Designing a minibinder against an SRPBCC family protein

The target is an SRPBCC family protein.

Target sequence: MATTHRDMPCGSGAVSEVLADGWLFGLWVVGSSRIRDVDAGWPAEGAKIHHSFGVWPLLIDDVTECLGWQPDQRIELLARGWPAGEASVVLTIEDRAAGCRVTIVEDAVKGPGTLVPRPLRSAMLHWRNVESLRRLEYLAVGQAARPTVHHRSSHSLDEGPAEREEKS

Starting minibinder, the first reference: DDEEEVAEVEAIMDAAGLDPEDRVIFLLQKVLENSLNPGLVDAAYEYVENHDMSPKERKRAYRKADILNGYMELEAQ

In silico complex, binder last:
């Protein structure tokens, strides 16, 4: 079992918003790449992310299932990746005076990863999760910093197509 | 060299035959790998704006690029 934590300069809500958007999974979870589909109820219990992992373009498809969700506080995942098997992942968020602390507890629960000796397995999971939490911080901070309302960049396409729609 | 990195990433994506949405993801993953190269974010926007995607794919790709652009703008301060 590996425990990894990171203090982030954003509120727990910003982290929670990233976790709740399964389409961002491939940007912060090291090893996950393409997201092929996200169940409509994500991150409700039982909802799945259909993702691909590996080295581009040699990707293998699998799924990650949410086993429990408490907004702004906790998500529990069963992460799958053939041929590596399954891992239990619990991510928790705790409020801090200057932001939040995010903690990942992860262990391999099925497959060849369970044959790796515990000290080595814990070190490998820790290193991967250090990087995943760093990426998660970037996404949470970047999302919280998004431009607000009035004027988006003139590069936005959202306003162009809508303005061309004809009405009687 | 920022422009050389963008050219190298583009060559990898061409060789891998990635579609536009996958190219956006690949480019943004390179940013997250501590590249901090704004040319990679610019390239991601080029794919979002000027290549064929379904409306849902384009919306998702814009969201990802906007998030990383927001992070990059904060780092530039």
């Amino acid at each position: 079992m590996a425990t990894t934590h990171r203090d982030m300069p954003c509120g727990s809500g910003a982290v929670s918003e990233v976790l709740a958007d399964g389409w961002l999974f491939g940007l912060w979870v090291v090893g996950s790449s393409r997201i092929r589909d996200v169940d409509a109820g994500w991150p409700a219990e039982g909802a799945k992310i259909h993702h691909s992992f590996g080295v581009w373009p040699l990707l293998i498809d699998d799924v990650t299932e949410c086993l429990g969700w408490q907004p702004d506080q906790r998500i529990e995942l069963l992460a799958r990746g053939w041929p590596a098997g399954e891992a239990s992942v619990v991510l928790t968020i705790e409020d801090r005076a200057a932001g939040c602390r995010v903690t990942i507890v992860e262990d391999a629960v099925k497959g060849p990863g369970t044959l790796v000796p515990r000290p080595l397995r814990s070190a490998m999971l820790h290193w991967r999760n250090v990087e995943s939490l760093r990426r998660l911080e970037y996404l949470a901070v970047g999302q919280a910093a998004r431009p607000t309302v009035h004027h988006r960049s003139s590069h936005s396409l959202d306003e162009g197509p809508a303005e061309r729609e004809e009405k009687s | 060299d920022d422009e050389e990195e963008v050219a190298e990433v583009e060559a990898i994506m061409d060789a891998a035959g990635l579609d536009p949405e996958d190219r956006v993801i690949f480019l943004l993953q390179k940013v997250l790998e501590n590249s901090l190269n704004p040319g990679l974010v610019d390239a991601a926007y080029e794919y979002v704006e000027n290549h064929d995607m379904s409306p849902k794919e384009r919306k998702r790709a814009y969201r990802k690029a906007d998030i990383l652009n927001g992070y990059m703008e904060l780092e530039a301060q």

Every structure and every binding outcome described here was computed, not measured in a laboratory.

1. The first step paired R63W with I67T, both in helix 4 of the binder. Arg63 formed a salt bridge with the target's Asp21, hydrogen-bonded to its Gln143 and sat near the like-charged Arg146. Ile67 packed against the target's Leu24, Leu139, Gly142 and Gln143. If tested, the double variant would be expected to come out far behind the reference, which therefore stayed in place. No reliable placement was predicted for either new side chain. A likely reason is that Trp63 cannot replace the charge of arginine and Thr67 offers less nonpolar surface than isoleucine, though the pair cannot be separated.

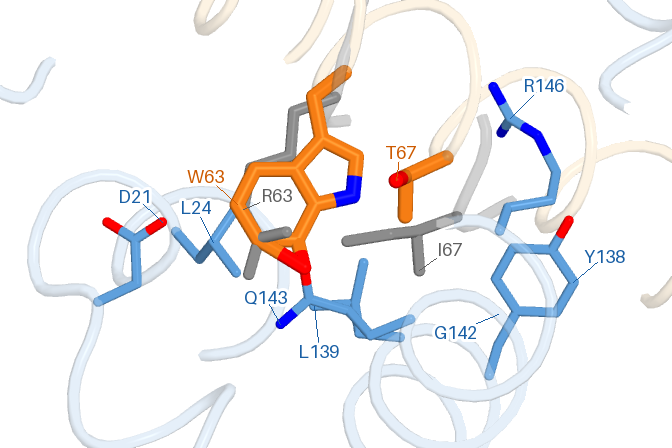
R63W and I67T, with the old side chains in gray, the new ones in orange and target residues including Asp21, Leu139 and Gln143 in blue. Only one of the repeated predictions is pictured each time, with dashes for its possible hydrogen bonds; only those that persist from model to model count as bonds in the text.

2. Next came F26Q, in helix 2, where Phe26 packed against the target's Trp56. The variant was annotated as affinity-lowering, a plain predicted loss, and the reference was kept. Gln26 made only slight contact with the target's Ser33, and the whole pose shifted. The binder's Asp19 gained a salt bridge with Arg34, but Ala16 lost its packing on Pro57 and Gln29 its hydrogen bond to Trp56. The likely reason is that a polar amide is a poor substitute for an aromatic ring against tryptophan.

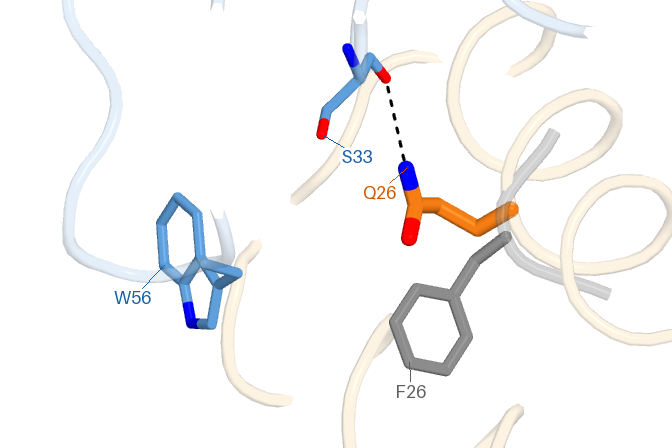
F26Q, shown with the target's Ser33 and Trp56.

3. This step combined D1G, in the loop at the start of the chain, with E49L, in helix 3. Neither Asp1 nor Glu49 had a steady contact with the target. The pair tended to improve binding in the prediction, by a plain margin, and became the new reference. Gly1 and Leu49 had no steady contacts either. The gains appeared elsewhere: Tyr45 packed on the target's His155, the Tyr62 side chain hydrogen-bonded to the backbone of His155, and Asp66 hydrogen-bonded to His151. The contacts do not show how the substitutions produced this, or which one mattered.

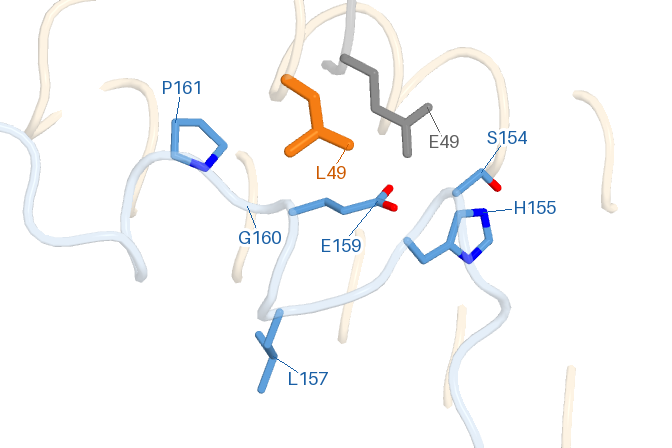
E49L, shown with nearby target residues including Ser154, His155 and Leu157.

4. D66Y changed a helix 4 residue with several roles: Asp66 packed on the target's Arg146 and His151, formed a salt bridge with Arg146 and hydrogen-bonded to His151. Compared with the reference, the variant's predicted binding was judged far worse, so the reference was unchanged. Tyr66 had no dependable predicted placement. The probable reason is charge: tyrosine is normally neutral and cannot form the salt bridge that aspartate made with arginine.

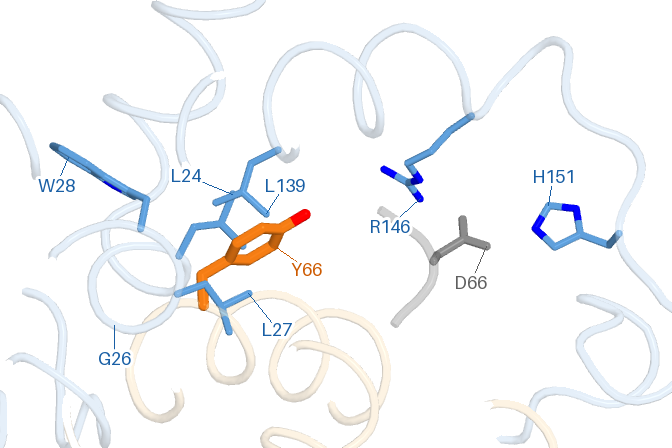
D66Y, with the variant laid onto the earlier design's pose near the target's Arg146 and His151.

5. Two substitutions were made together here, L32R in helix 2 and R60G in helix 4. Leu32 packed on the target's Leu27, Arg135 and Tyr138, while Arg60 packed on its Trp23. If tested, this variant should fall far behind the reference, which was retained. The prediction gave no trustworthy pose for Arg32 or Gly60. One plausible reason is that a charged side chain suits the nonpolar packing around Leu32 poorly, but the loss of Arg60 may have contributed.

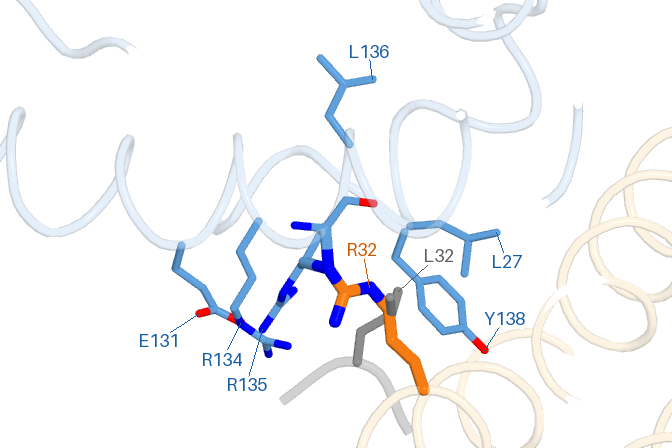
L32R, shown with target residues including Leu27, Arg135 and Tyr138.

6. E10D, in helix 1, was joined with Q29I, in helix 2. Glu10 had no steady target contact. The Gln29 side chain hydrogen-bonded to the backbone of the target's Gly26 and Ser32, and also to Ser33 and Trp56. The variant was annotated as strongly affinity-lowering, again a prediction, and the reference stood. Neither new residue could be placed with confidence. The likelier cause is Q29I, since isoleucine's side chain cannot hydrogen-bond, although E10D was not tested alone.

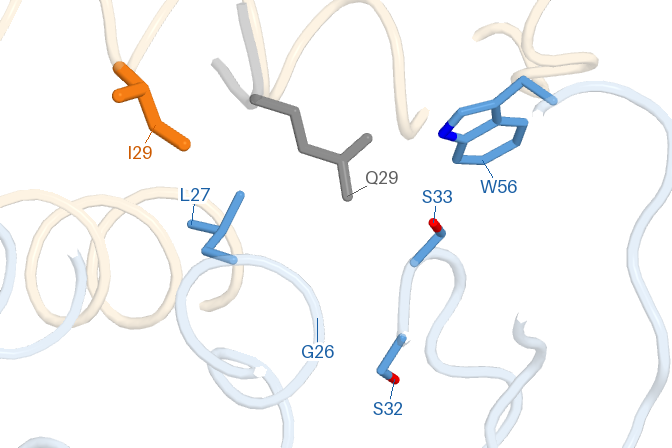
Q29I, with the variant laid onto the earlier design's pose near the target's Gly26, Ser32, Ser33 and Trp56.

7. L32E in helix 2 was paired with L49K in helix 3. Leu32 still packed on the target's Leu27, Arg135 and Tyr138, and Leu49 had no steady contact. The combination tended to worsen predicted binding by a large margin, leaving the reference as it was. No firm pose emerged for Glu32 or Lys49. As with arginine at position 32, a charged group probably fits poorly where leucine had packed, but L49K remains a possible contributor.

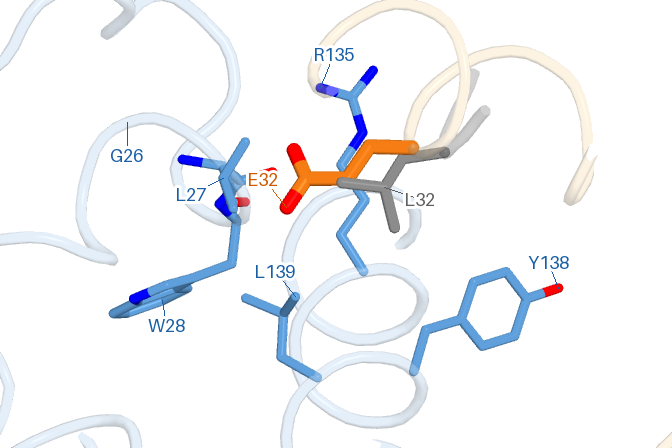
L32E, with the variant laid onto the earlier design's pose near the target's Leu27, Arg135 and Tyr138.

8. I25L was a single substitution in helix 2, where Ile25 packed on the target's Trp56. Scored against the reference, its predicted binding was judged better, and it became the new reference. Leu25 packed instead on the target's Gly26, Leu27 and Arg34, and the binder's Asp22 also packed on Arg34. Some contacts disappeared: Ala16 with Pro57, Gln29 with the Trp56 side chain, and Tyr45 with His155. The two side chains are equally nonpolar but differently branched, so the gain probably came from leucine's different shape reaching new neighbors.

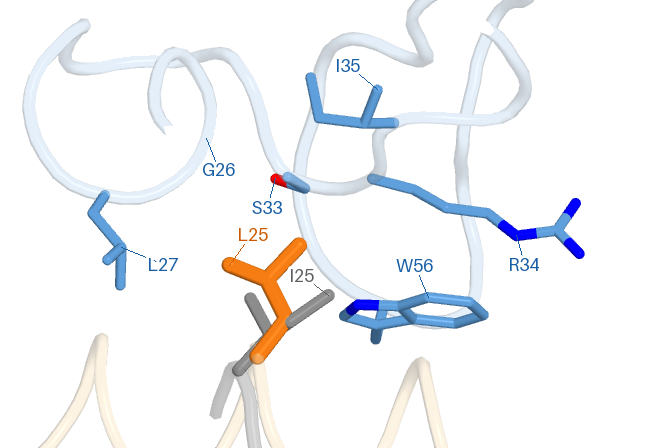
I25L, shown with target residues including Gly26, Leu27, Arg34 and Trp56.

9. A16Y placed a large aromatic residue in helix 1, where Ala16 had no steady target contact in the current reference. If tested, it would be expected to come out behind the reference, which was kept. Yet Tyr16 packed on the target's Trp56 and Pro57. Gln29 regained its hydrogen bond to Trp56, Tyr45 packed on His155 again, and the backbone of Glu33 hydrogen-bonded to Arg134. The one listed loss was the Gln29 side chain's hydrogen bond to the backbone of Ser32. Contacts alone do not explain the poorer prediction.

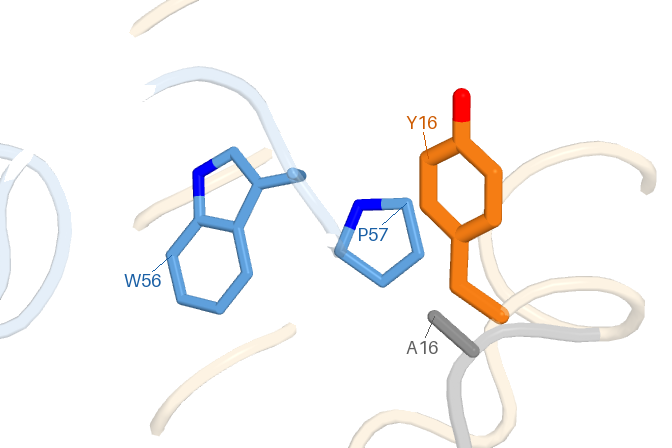
A16Y, shown with the target's Trp56 and Pro57.

10. G70A added a single methyl group in helix 4. Gly70 made only slight contact with the target's Gly142, Ala145 and Arg146. The variant was annotated as affinity-enhancing, a plain predicted gain, and was carried forward as the reference. Ala70 packed on those three residues and on Val149. Asp66 also recovered its packing and salt bridge with Arg146, while Arg63 again lay near that like-charged residue and Ile67 lost its contact with Gln143. The added nonpolar surface is the likely reason.

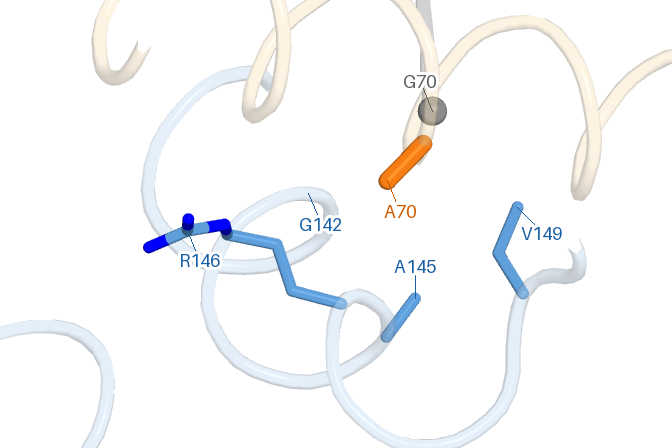
G70A, shown with the target's Gly142, Ala145, Arg146 and Val149.

11. K64M and I67L were made together in helix 4. Lys64 packed on the target's Trp23 and Leu27, and Ile67 on its Leu24, Leu139, Gly142 and Arg146. Predicted binding tended to stay level, so the reference was not replaced. Met64 packed on Leu24 and Leu27, and Leu67 on Leu24 and Gln143. Leu74 gained packing on Ala145, while Leu49 and Tyr62 lost contact with Leu157. These substitutions keep much of the nonpolar character, which may be why little changed overall.

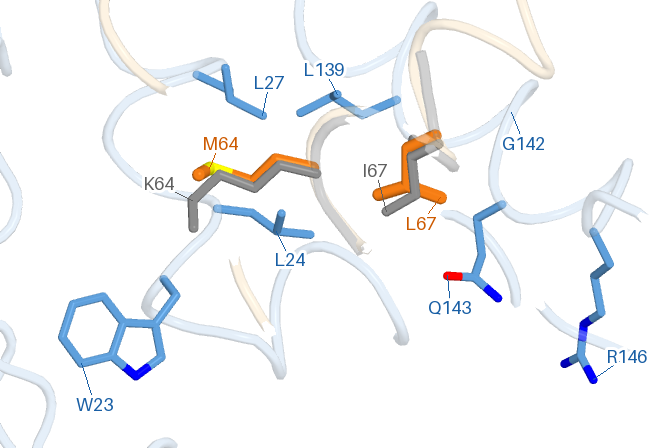
K64M and I67L, shown with target residues including Trp23, Leu24, Leu27 and Gln143.

12. S35G altered a loop residue, Ser35, that had no steady contact with the target. Set against the reference, its predicted binding was judged equivalent, and the reference remained. Gly35 made no steady contact either. Glu73, elsewhere on the binder, gained a salt bridge with the target's Arg152, without a matching predicted benefit. The simplest inference is that position 35 lies outside the working interface.

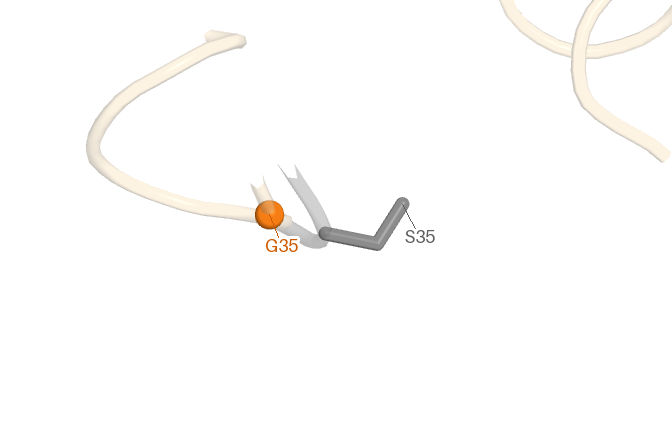
S35G, at a position with no target residue close enough to be drawn.

13. Y62R and I67L were combined in helix 4. The Tyr62 side chain hydrogen-bonded to the backbone of the target's His155 and packed on Leu157, while Ile67 kept the contacts described in step 11. If tested, the pair should come out level with the reference, which was again retained. Arg62 had no steady contact, and Leu67 packed on Leu24 and Gln143. Asp66 lost its salt bridge with Arg146, and Ala70 its packing on Ala145. The contacts do not explain why these losses carried no predicted cost.

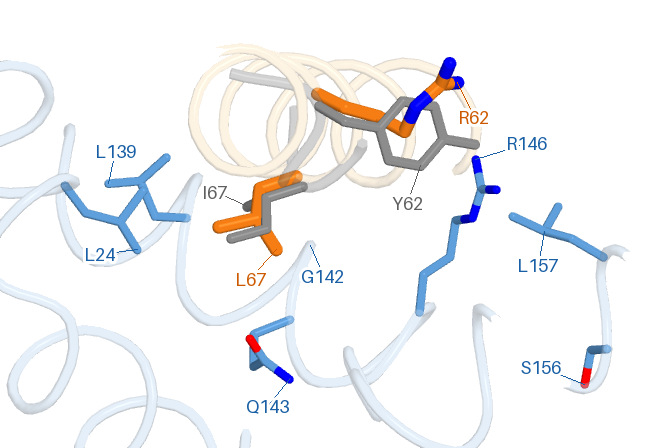
Y62R and I67L, shown with target residues including Leu24, Gln143, Ser156 and Leu157.

14. L74E changed a residue near the end of helix 4. Leu74 only grazed the target's Val141 and Ala145. The variant was annotated as strongly affinity-lowering, as a prediction, and the reference held. Glu74 made no steady contact, and the pose shifted. Leu49 and Tyr62 lost their packing on Leu157, and Arg63 moved away from Arg146. A charged side chain beside nonpolar valine and alanine is a plausible reason.

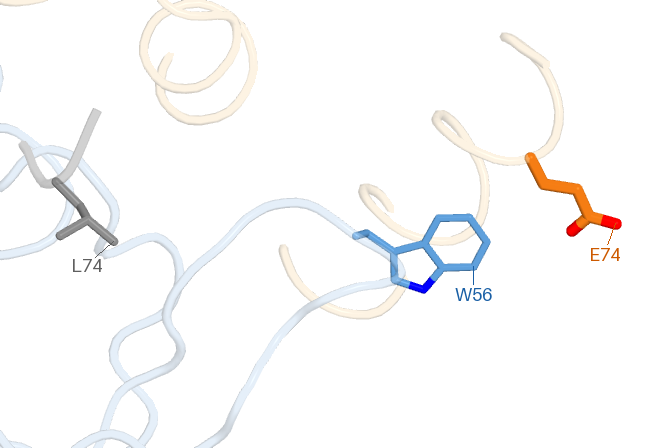
L74E, with the old binder laid onto the new pose and the target's Trp56 drawn.

15. L32F in helix 2 was paired with Y45M in helix 3. Leu32 packed on the target's Leu27, Arg135 and Tyr138, and its backbone hydrogen-bonded to Arg134. Tyr45 packed on His155. The pair tended to worsen predicted binding by a large margin, so the reference stayed. Neither Phe32 nor Met45 received a confident placement. Phenylalanine is nonpolar but larger than leucine, so poor fit is one possible reason; the loss of Tyr45's aromatic ring is another.

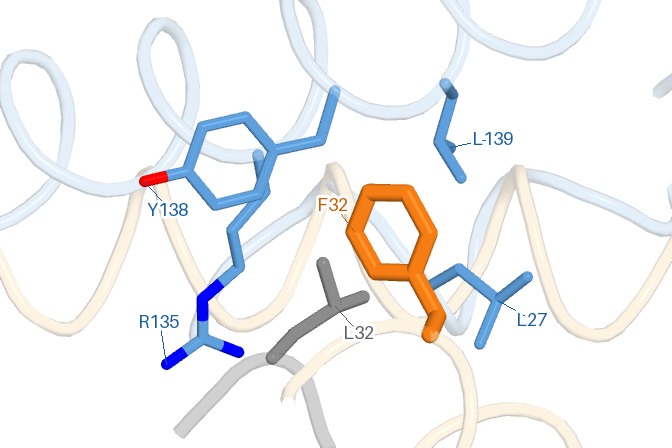
L32F, with the variant laid onto the earlier design's pose near the target's Leu27, Arg135 and Tyr138.

16. A16Y was tried again, now in the reference carrying G70A, where Ala16 packed on the target's Trp56. Its predicted binding was judged far worse than the reference's, and it was not carried forward. This time Tyr16 had no steady contact and the pose shifted. The Gln29 side chain lost its hydrogen bond to the backbone of Ser32, Leu36 its packing on Tyr138, and Asp66 its packing on Arg146. Tyrosine's bulk is the likely problem, a reading that also fits step 9.

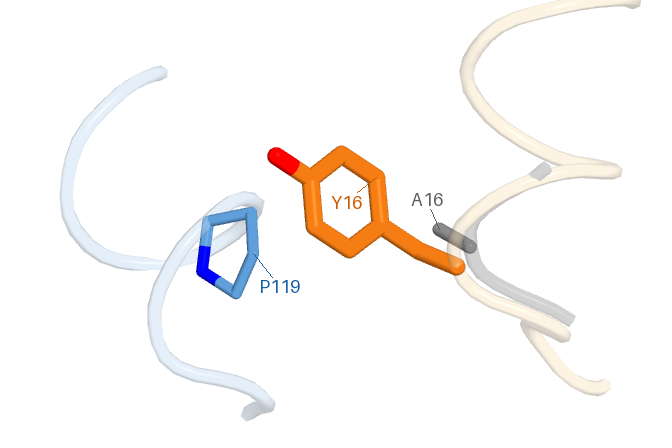
A16Y, with the old binder laid onto the new pose and the target's Pro119 drawn.

The overall best was the reference from step 10, which carries D1G, E49L, I25L and G70A. It was predicted to bind far better than the starting design, with a confident interface.

Final sequence: GDEEEVAEVEAIMDAAGLDPEDRVLFLLQKVLENSLNPGLVDAAYEYVLNHDMSPKERKRAYRKADILNAYMELEAQ

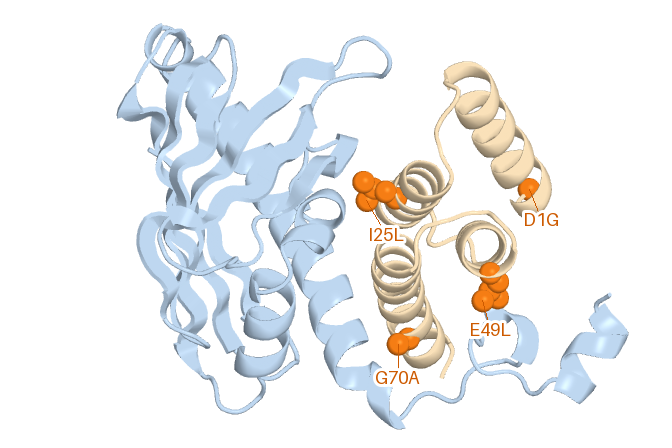
The whole final complex, with the target in pale blue, the binder in pale orange and the side chains that differ from the start as orange spheres.

Taken together, the predictions favor a binder that meets this target with nonpolar side chains framed by a few well-placed polar ones. In helix 2, they favor leucine at 25, against the target's Gly26, Leu27 and Arg34, and leucine at 32, against Leu27, Arg135 and Tyr138. Arginine, glutamate and phenylalanine at 32 all accompanied large predicted losses, though always alongside a second substitution. An aromatic residue at 26 is favored over glutamine, and a side chain that can hydrogen-bond appears useful at 29, with the same doubt about a paired change.

In helix 4, the predictions favor a negative charge at 66, facing Arg146 and His151, a small nonpolar residue at 70, and leucine rather than glutamate at 74. Arg63, opposite Asp21, is probably worth keeping, but it was only changed together with Ile67. Position 67 appears to accept isoleucine or leucine, and positions 62 and 64 looked tolerant in the pairs tried. In helix 1, a small residue at 16 is favored over tyrosine. What to avoid, on this evidence, is charge within the nonpolar patches, bulk at 16, and judging a substitution by its number of contacts alone.